Tuning an antibody against a CheX-like protein

The antibody covers a patch of helices and loops where acidic side chains lie beside nonpolar alanine, methionine and leucine residues. This surface belongs to a chemotaxis phosphatase CheX-like domain-containing protein from Micrococcales. All structures and outcomes here are computed rather than measured.

Target sequence: MIDTRDTLARSVLPIAQDLFAAMVDGEPGLLEPVDALGAPIPDPVHAWVDIVGPTSWRTLVVTARPTADRIARALLQLDDDETVGLDDVRDALGEVANVVGGNLKGMLDGGSSLTLPVVDTTGPAVARAADHAQALLWRGEPLVISLWTSKDGEQL

Starting antibody Fv: VH: EVKLVESGGGLVQPGGSLRLACATSGFNFDDYNFSWVRQPPGKALEWLGFIRTESRGSTTEYSASVKGRFTISRDNSQSSLYLQMNTLRAEDSATYYCARRRPGYFSSFQYWGQGTLVTVSA VL: DIVMTQSPSSLAVSAGEKVTMNCKSSQSLRPFGSSFGALAWYQQKPGQSPKLLIYWASRRRSGVPDRFTGSGSGTDFALTISSVQAEDLAVYYCKQNLYPFTFGGGTKLEIK

The two are predicted to dock like this:
Amino acid sequence: MIDTRDTLARSVLPIAQDLFAAMVDGEPGLLEPVDALGAPIPDPVHAWVDIVGPTSWRTLVVTARPTADRIARALLQLDDDETVGLDDVRDALGEVANVVGGNLKGMLDGGSSLTLPVVDTTGPAVARAADHAQALLWRGEPLVISLWTSKDGEQL
Amino acid sequence: EVKLVESGGGLVQPGGSLRLACATSGFNFDDYNFSWVRQPPGKALEWLGFIRTESRGSTTEYSASVKGRFTISRDNSQSSLYLQMNTLRAEDSATYYCARRRPGYFSSFQYWGQGTLVTVSA
Amino acid sequence: DIVMTQSPSSLAVSAGEKVTMNCKSSQSLRPFGSSFGALAWYQQKPGQSPKLLIYWASRRRSGVPDRFTGSGSGTDFALTISSVQAEDLAVYYCKQNLYPFTFGGGTKLEIK
Repeated sequence: MIDTRDTLARSVLPIAQDLFAAMVDGEPGLLEPVDALGAPIPDPVHAWVDIVGPTSWRTLVVTARPTADRIARALLQLDDDETVGLDDVRDALGEVANVVGGNLKGMLDGGSSLTLPVVDTTGPAVARAADHAQALLWRGEPLVISLWTSKDGEQL
Repeated sequence: EVKLVESGGGLVQPGGSLRLACATSGFNFDDYNFSWVRQPPGKALEWLGFIRTESRGSTTEYSASVKGRFTISRDNSQSSLYLQMNTLRAEDSATYYCARRRPGYFSSFQYWGQGTLVTVSA
Repeated sequence: DIVMTQSPSSLAVSAGEKVTMNCKSSQSLRPFGSSFGALAWYQQKPGQSPKLLIYWASRRRSGVPDRFTGSGSGTDFALTISSVQAEDLAVYYCKQNLYPFTFGGGTKLEIK
């Protein structure tokens, strides 16, 4: 039998790959899984959303600021000579978290809501390690998507 | 400076053929998708088709109105885009524009040429 | 194909007035349930080629004055000019960015 938590965890990669192919790159194959990153992500930017319901979930996206700038330029269709600002990064990385989290929410039964994305350099307060972490390379640059889940009344 | 310049428009008889060119400069041609768009005099814009980057096999998509009659191609060595128009009809009379778009399924047309006029008349 | 319906077909206002023009799509323009709308607005001044003003329904292209505001989501979208200037004389087209691409019929803005 397939556990709902296992199903959502396995869905992170294909959801992210489809999102990047359609909205960021215009072609598949530029967001690829890796077993582990060789080093921590430097100068990180964090974007996350929570699914609030009978079981709560957190989707967190982390990448380096230069990588986030490149994602923002592609997703937001900024011109080559436009400077990528913090608001652009917030919109673009927030949308990545929102789409991944929203698609995961769509796999759950009703009674859940999705929070607005939060984007900052510190990240959310977390009490424990992620239940699932997908390490990725986007055009060779590190990116991680992490998933937490809880039971009723358990804090994320 | 990003620049697109269409050429090759003119007067042609119904059933005839015409080849339009779009010369580009000021950017890396290889990195972009391109569309052809037309506008009959005094009427709205109509998208005709697009061509993908060479890394995507330079594949094409067409609107139903021109599919089978028009062919888009690109020559990356000349930084140029082409529209081959066959079996022309009076309703194909329009100003024809090339437009640059970023790769992606949902991208907008960021830069346009000045257009070239095609008149199909007996 | 997705049908794009613009209204009104034309309007005339005095300089300094606020105008709103509308664009409706026959289908939702939310790819992947995105909070972004797959809709763009183009300005075509007399004798000129179109220029991109607004993309993703509400984002201004660099260099577009802040008096231009795109809004809406799903199927209903609007372009608002908060204080019309003489140089805003143009036809405005919406375009949906889902394949195959389709334009609205345009809204002609005249300055009295």

Numbering runs sequentially along each chain. The starting antibody serves as the first lead.

Round 1 puts glycine in place of light-chain Ser35, in CDR-L1, and predicted affinity is lower. Serine hydrogen-bonds to target Glu95 through both backbone and side chain, while glycine keeps only the backbone bond. The missing hydroxyl probably matters, and a new salt bridge from heavy-chain Arg100 to target Asp79 does not compensate. Serine stays.

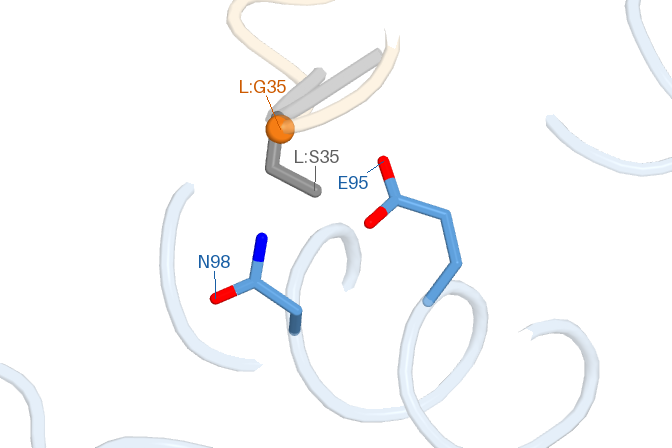
Glycine in place of light-chain Ser35 near target Glu95 and Asn98, with the old side chain gray, the new orange and target residues blue. Only one of the repeated predictions is pictured each time, with dashes for its possible hydrogen bonds; a bond that most other predictions lack is treated as absent in the text.

Round 2 tries lysine in place of heavy-chain Arg102, in CDR-H3, and the prediction is about the same. Lysine no longer rests against target Gln77, but preserves the hydrogen bond to the Leu78 backbone and the salt bridge to Asp80. Either positive side chain seems to suit this acidic loop. The current lead keeps arginine.

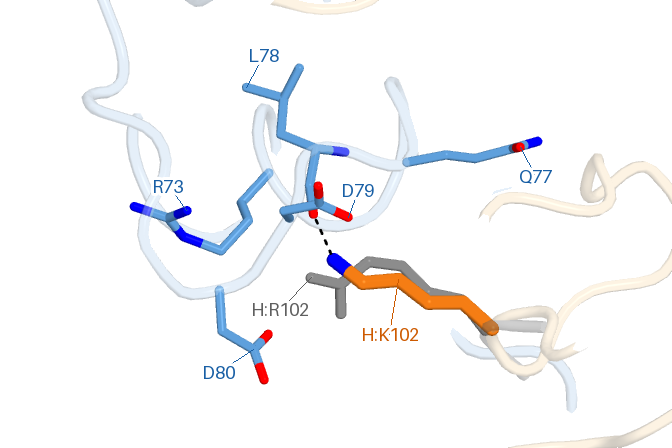
Lysine in place of heavy-chain Arg102, near target Gln77, Leu78 and Asp80.

In round 3, isoleucine in place of heavy-chain Phe106 and leucine in place of heavy-chain Ser107 bring a large predicted loss. The phenylalanine lies against target Ala22 and Met23, its backbone bonded to Gln77, which the serine only grazes. The variant cannot be placed reliably on the target, so its contacts offer no explanation. Both mutations are dropped.

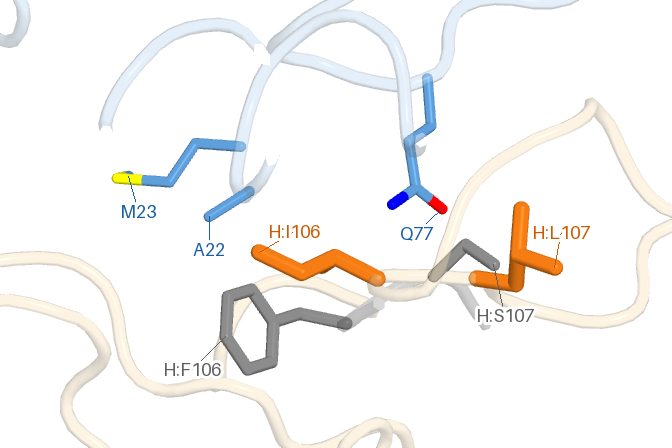
Isoleucine and leucine at heavy-chain 106 and 107, with target Ala22, Met23 and Gln77.

Round 4 pairs isoleucine in place of light-chain Ser34 with phenylalanine in place of light-chain Arg59, and comes out far behind in the prediction. In the current lead, the serine touches target Met23 and hydrogen-bonds to Glu95, while the arginine touches Leu76 and forms salt bridges with Asp88 and Asp91. Nonpolar side chains cannot make those polar links, a plausible cause, though the variant's position on the target is uncertain. Neither is kept.

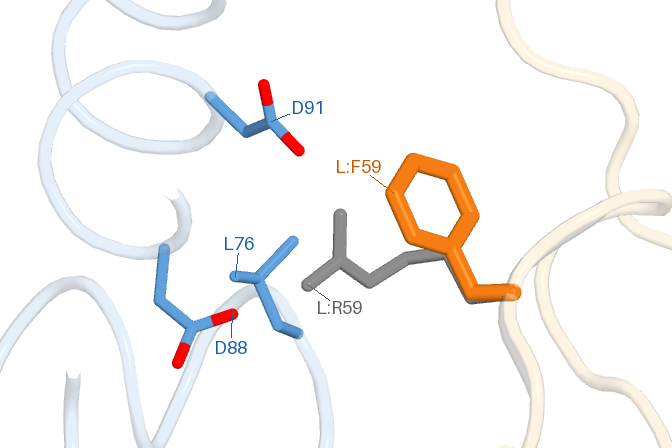
Phenylalanine at light-chain 59, overlaid on the earlier design's pose near target Leu76, Asp88 and Asp91.

Round 5, threonine in place of light-chain Ser62 in CDR-L2, leaves predicted affinity essentially unchanged. Both residues touch target Glu82, and threonine adds a hydrogen bond to it. Such a bond may merely replace one with water. Serine remains.

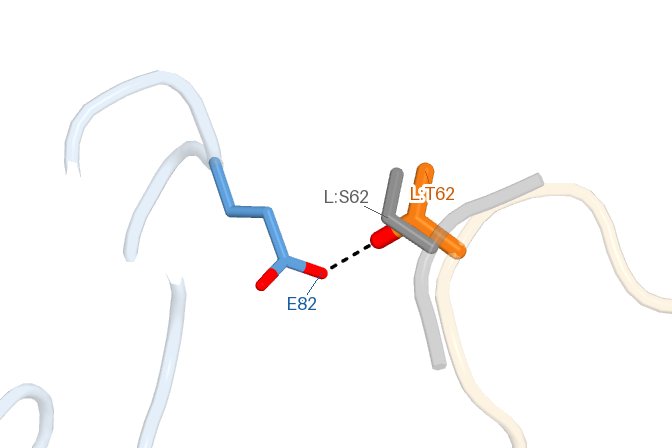
Threonine in place of light-chain Ser62, beside target Glu82.

Round 6 alters the heavy-chain CDR-H3 with lysine in place of Arg102, leucine in place of Gly104 and tyrosine in place of Phe106, and predicted affinity is higher. Lysine retains arginine's contacts. Leucine settles against target Asp25 and Gln77, where glycine hardly reaches the surface. Tyrosine holds target Met23 but loses Ala22 and the backbone bond to Gln77. The leucine may fill unused space, but it is not tested alone. All three mutations enter the current lead.

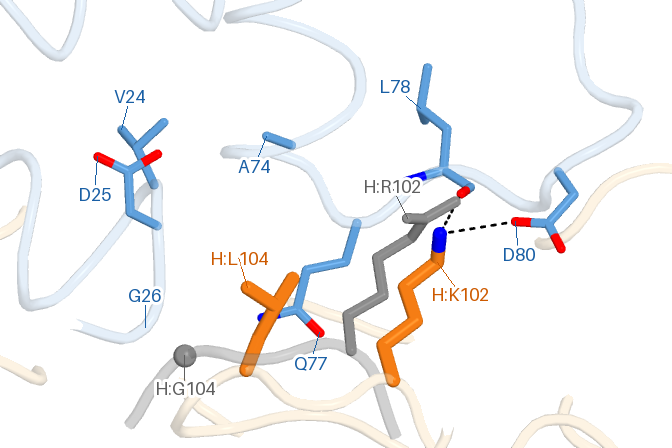
Lysine and leucine at heavy-chain 102 and 104, near target Asp25, Gln77 and Asp80.

With glycine in place of light-chain Phe32 and leucine in place of light-chain Phe36, the round 7 variant is predicted to bind more weakly. Glycine gives up the first ring's contacts with target Asp18, Leu19 and Ala22. Leucine keeps target Glu95 but trades Leu75 and Leu76 for Met23. Reduced nonpolar coverage at either site could be responsible, and the pair is discarded.

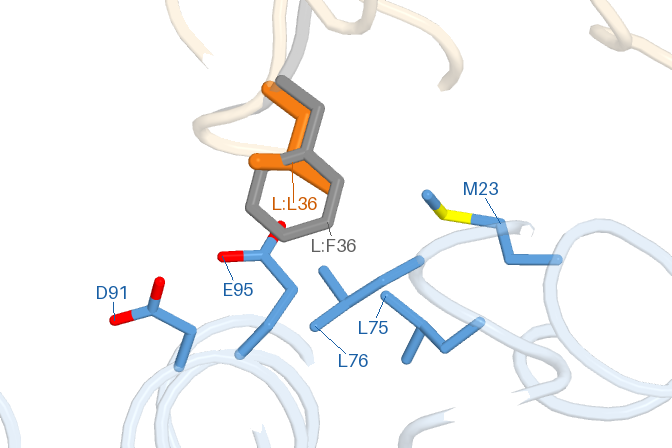
Leucine in place of light-chain Phe36, near target Met23, Leu75, Leu76 and Glu95.

Round 8 tests leucine in place of light-chain Phe32 and yields a predicted gain. Where the ring meets target Asp18, Leu19 and Ala22, leucine meets Leu19 and Met23, and its backbone hydrogen-bonds to Asn103. The backbone of heavy-chain Tyr106 also gains a bond to target Gln77. A branched nonpolar side chain apparently fits this helical surface better than a flat ring. Leucine is carried forward.

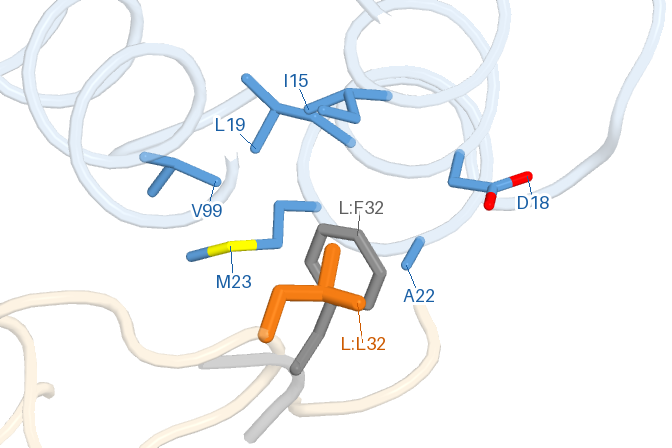
Leucine in place of light-chain Phe32, near target Asp18, Leu19, Ala22 and Met23.

Threonine in place of heavy-chain Ser55, in CDR-H2, leaves round 9 about level in the prediction. Neither residue makes lasting contact with the target, so the extra methyl group probably has nothing to engage. The current lead stands.

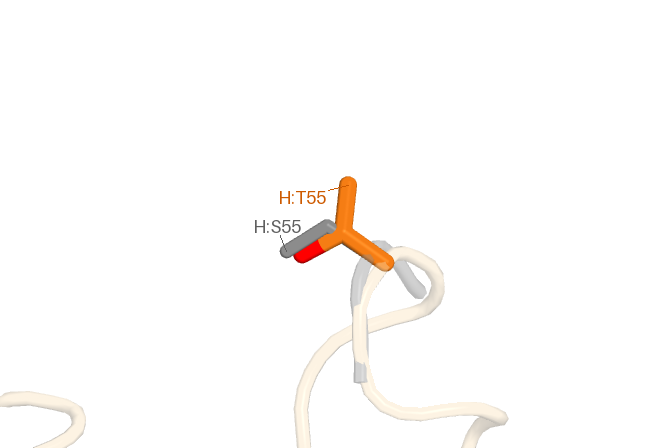
Threonine in place of heavy-chain Ser55, with no target residue near enough to draw.

Round 10 puts tyrosine in place of light-chain Trp56 and lysine in place of light-chain Arg59, both in CDR-L2, and comes out ahead in the prediction. Like tryptophan, tyrosine touches target Met23 and bonds to the Leu75 backbone, but it exchanges contact with Leu76 for a hydrogen bond to Gln77. Lysine keeps target Leu76 and the Asp91 salt bridge while losing Asp88. Nearby, heavy-chain Tyr105 gains a backbone-to-backbone bond with target Ala22, although heavy-chain links to target Asp80 disappear. Tyrosine's hydroxyl may suit this partly polar spot, but the credit cannot be divided. Both mutations are kept.

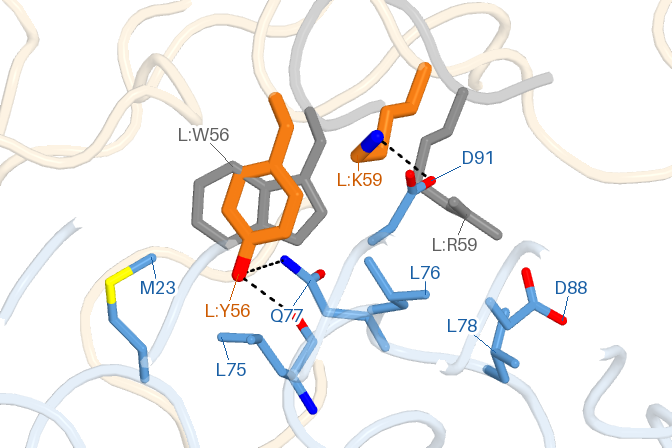
Tyrosine and lysine at light-chain 56 and 59, near target Met23, Leu76, Gln77 and Asp91.

Round 11 combines glycine in place of heavy-chain Tyr105, proline in place of heavy-chain Ser108 and tryptophan in place of light-chain Tyr56, and predicted affinity is much lower. Glycine bonds to target Gln77 through its backbone but abandons tyrosine's hold on Ala21, Ala22 and Gly26. Proline, which has no backbone amide hydrogen, loses serine's bond to target Gln77, and tryptophan also loses a bond to that residue. Any of these could contribute, and none is adopted.

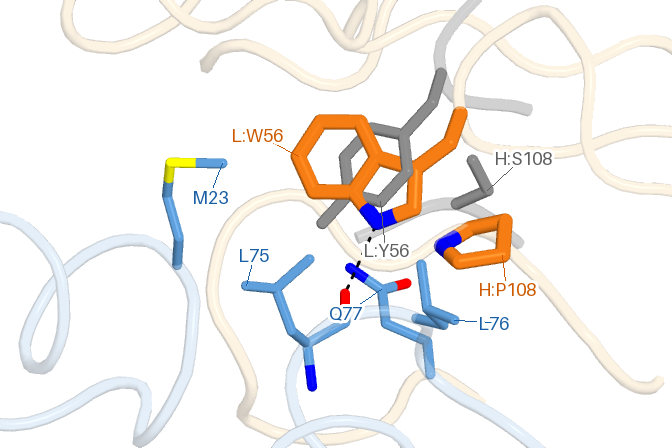
Tryptophan at light-chain 56 and proline at heavy-chain 108, near target Met23, Leu76 and Gln77.

In round 12, methionine in place of heavy-chain Arg56, lysine in place of heavy-chain Tyr105 and tryptophan in place of light-chain Tyr56 produce a large predicted loss. Methionine forfeits the salt bridge to target Glu27, lysine touches only Ala22, and tryptophan again swaps the Gln77 bond for contact with Leu76. This round and the previous one remove the same two tyrosines, suggesting that at least one matters. The current lead is unchanged.

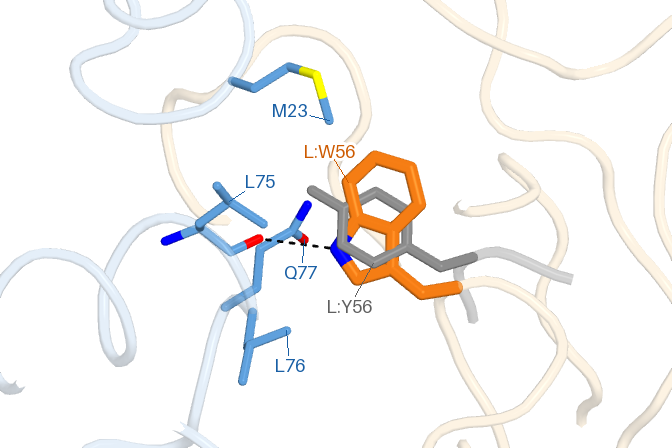
Tryptophan in place of light-chain Tyr56, near target Met23, Leu75, Leu76 and Gln77.

Round 13 introduces isoleucine in place of both heavy-chain Tyr106 and light-chain Ser62, and the variant is predicted to bind more weakly. The heavy-chain isoleucine makes a backbone bond to target Gln77 but loses the ring's packing against Ala22 and Met23. The light-chain isoleucine makes fuller contact with target Glu82. Losing the ring is a plausible cause, though not isolated, and both are set aside.

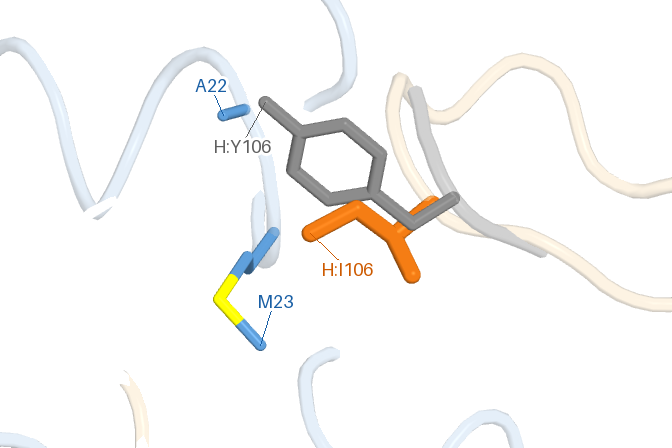
Isoleucine in place of heavy-chain Tyr106, beside target Ala22 and Met23.

Round 14, with threonine in place of heavy-chain Ser108 and leucine in place of light-chain Ser62, falls behind in the prediction. Threonine preserves the backbone bond to target Gln77 and leucine adds packing against Glu82, so the local contacts do not explain the result. The cost may be indirect, since heavy-chain Tyr105 and Tyr111 lose hydrogen bonds to target Ala22 and Asp79, respectively. Neither mutation is retained.

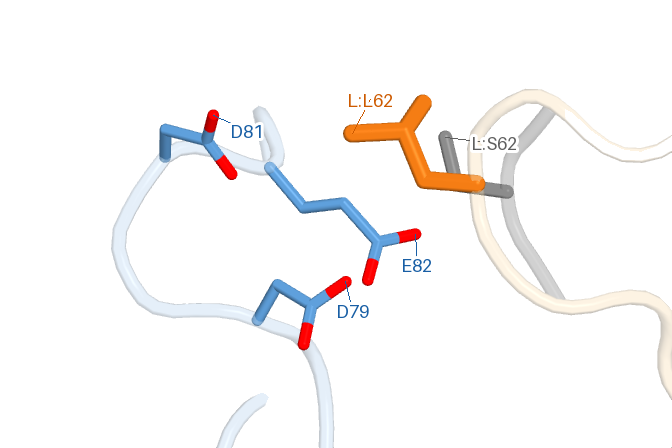
Leucine in place of light-chain Ser62, near target Asp79, Asp81 and Glu82.

The best design is the lead from round 10, predicted to bind far more tightly than the start, with a confidently modelled interface. It carries heavy-chain Lys102, Leu104 and Tyr106, and light-chain Leu32, Tyr56 and Lys59.

Final antibody Fv: VH: EVKLVESGGGLVQPGGSLRLACATSGFNFDDYNFSWVRQPPGKALEWLGFIRTESRGSTTEYSASVKGRFTISRDNSQSSLYLQMNTLRAEDSATYYCARRKPLYYSSFQYWGQGTLVTVSA VL: DIVMTQSPSSLAVSAGEKVTMNCKSSQSLRPLGSSFGALAWYQQKPGQSPKLLIYYASKRRSGVPDRFTGSGSGTDFALTISSVQAEDLAVYYCKQNLYPFTFGGGTKLEIK

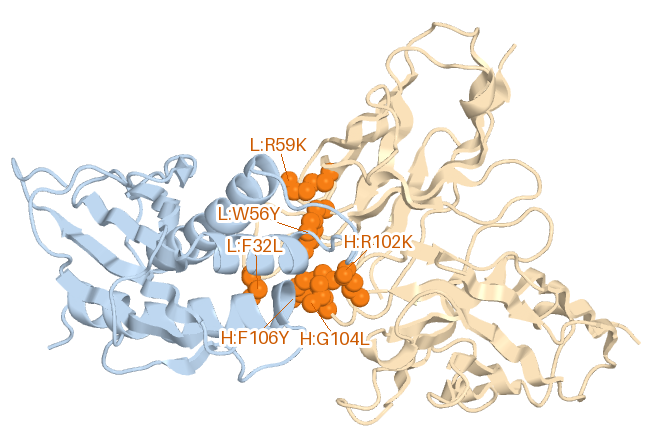
The final complex, with the target pale blue, the antibody pale orange and mutated side chains as orange spheres.

Against this target, the predictions favor nonpolar cover from Leu19 to Val24: leucine at light-chain 32 and, on evidence from combined mutations, leucine at heavy-chain 104 and aromatic rings at heavy-chain 105 and 106 and light-chain 36. Target Gln77 takes hydrogen bonds from light-chain Tyr56 and the backbone of heavy-chain Ser108. The target's acids appear to prefer polar partners, with light-chain Ser34 and Ser35 facing Glu95, and positive side chains at light-chain 59 and heavy-chain 56 facing Asp91 and Glu27. The predictions argue against cutting contact residues back to glycine or turning those polar partners nonpolar, and they show no benefit from added bulk at light-chain 62 or heavy-chain 55.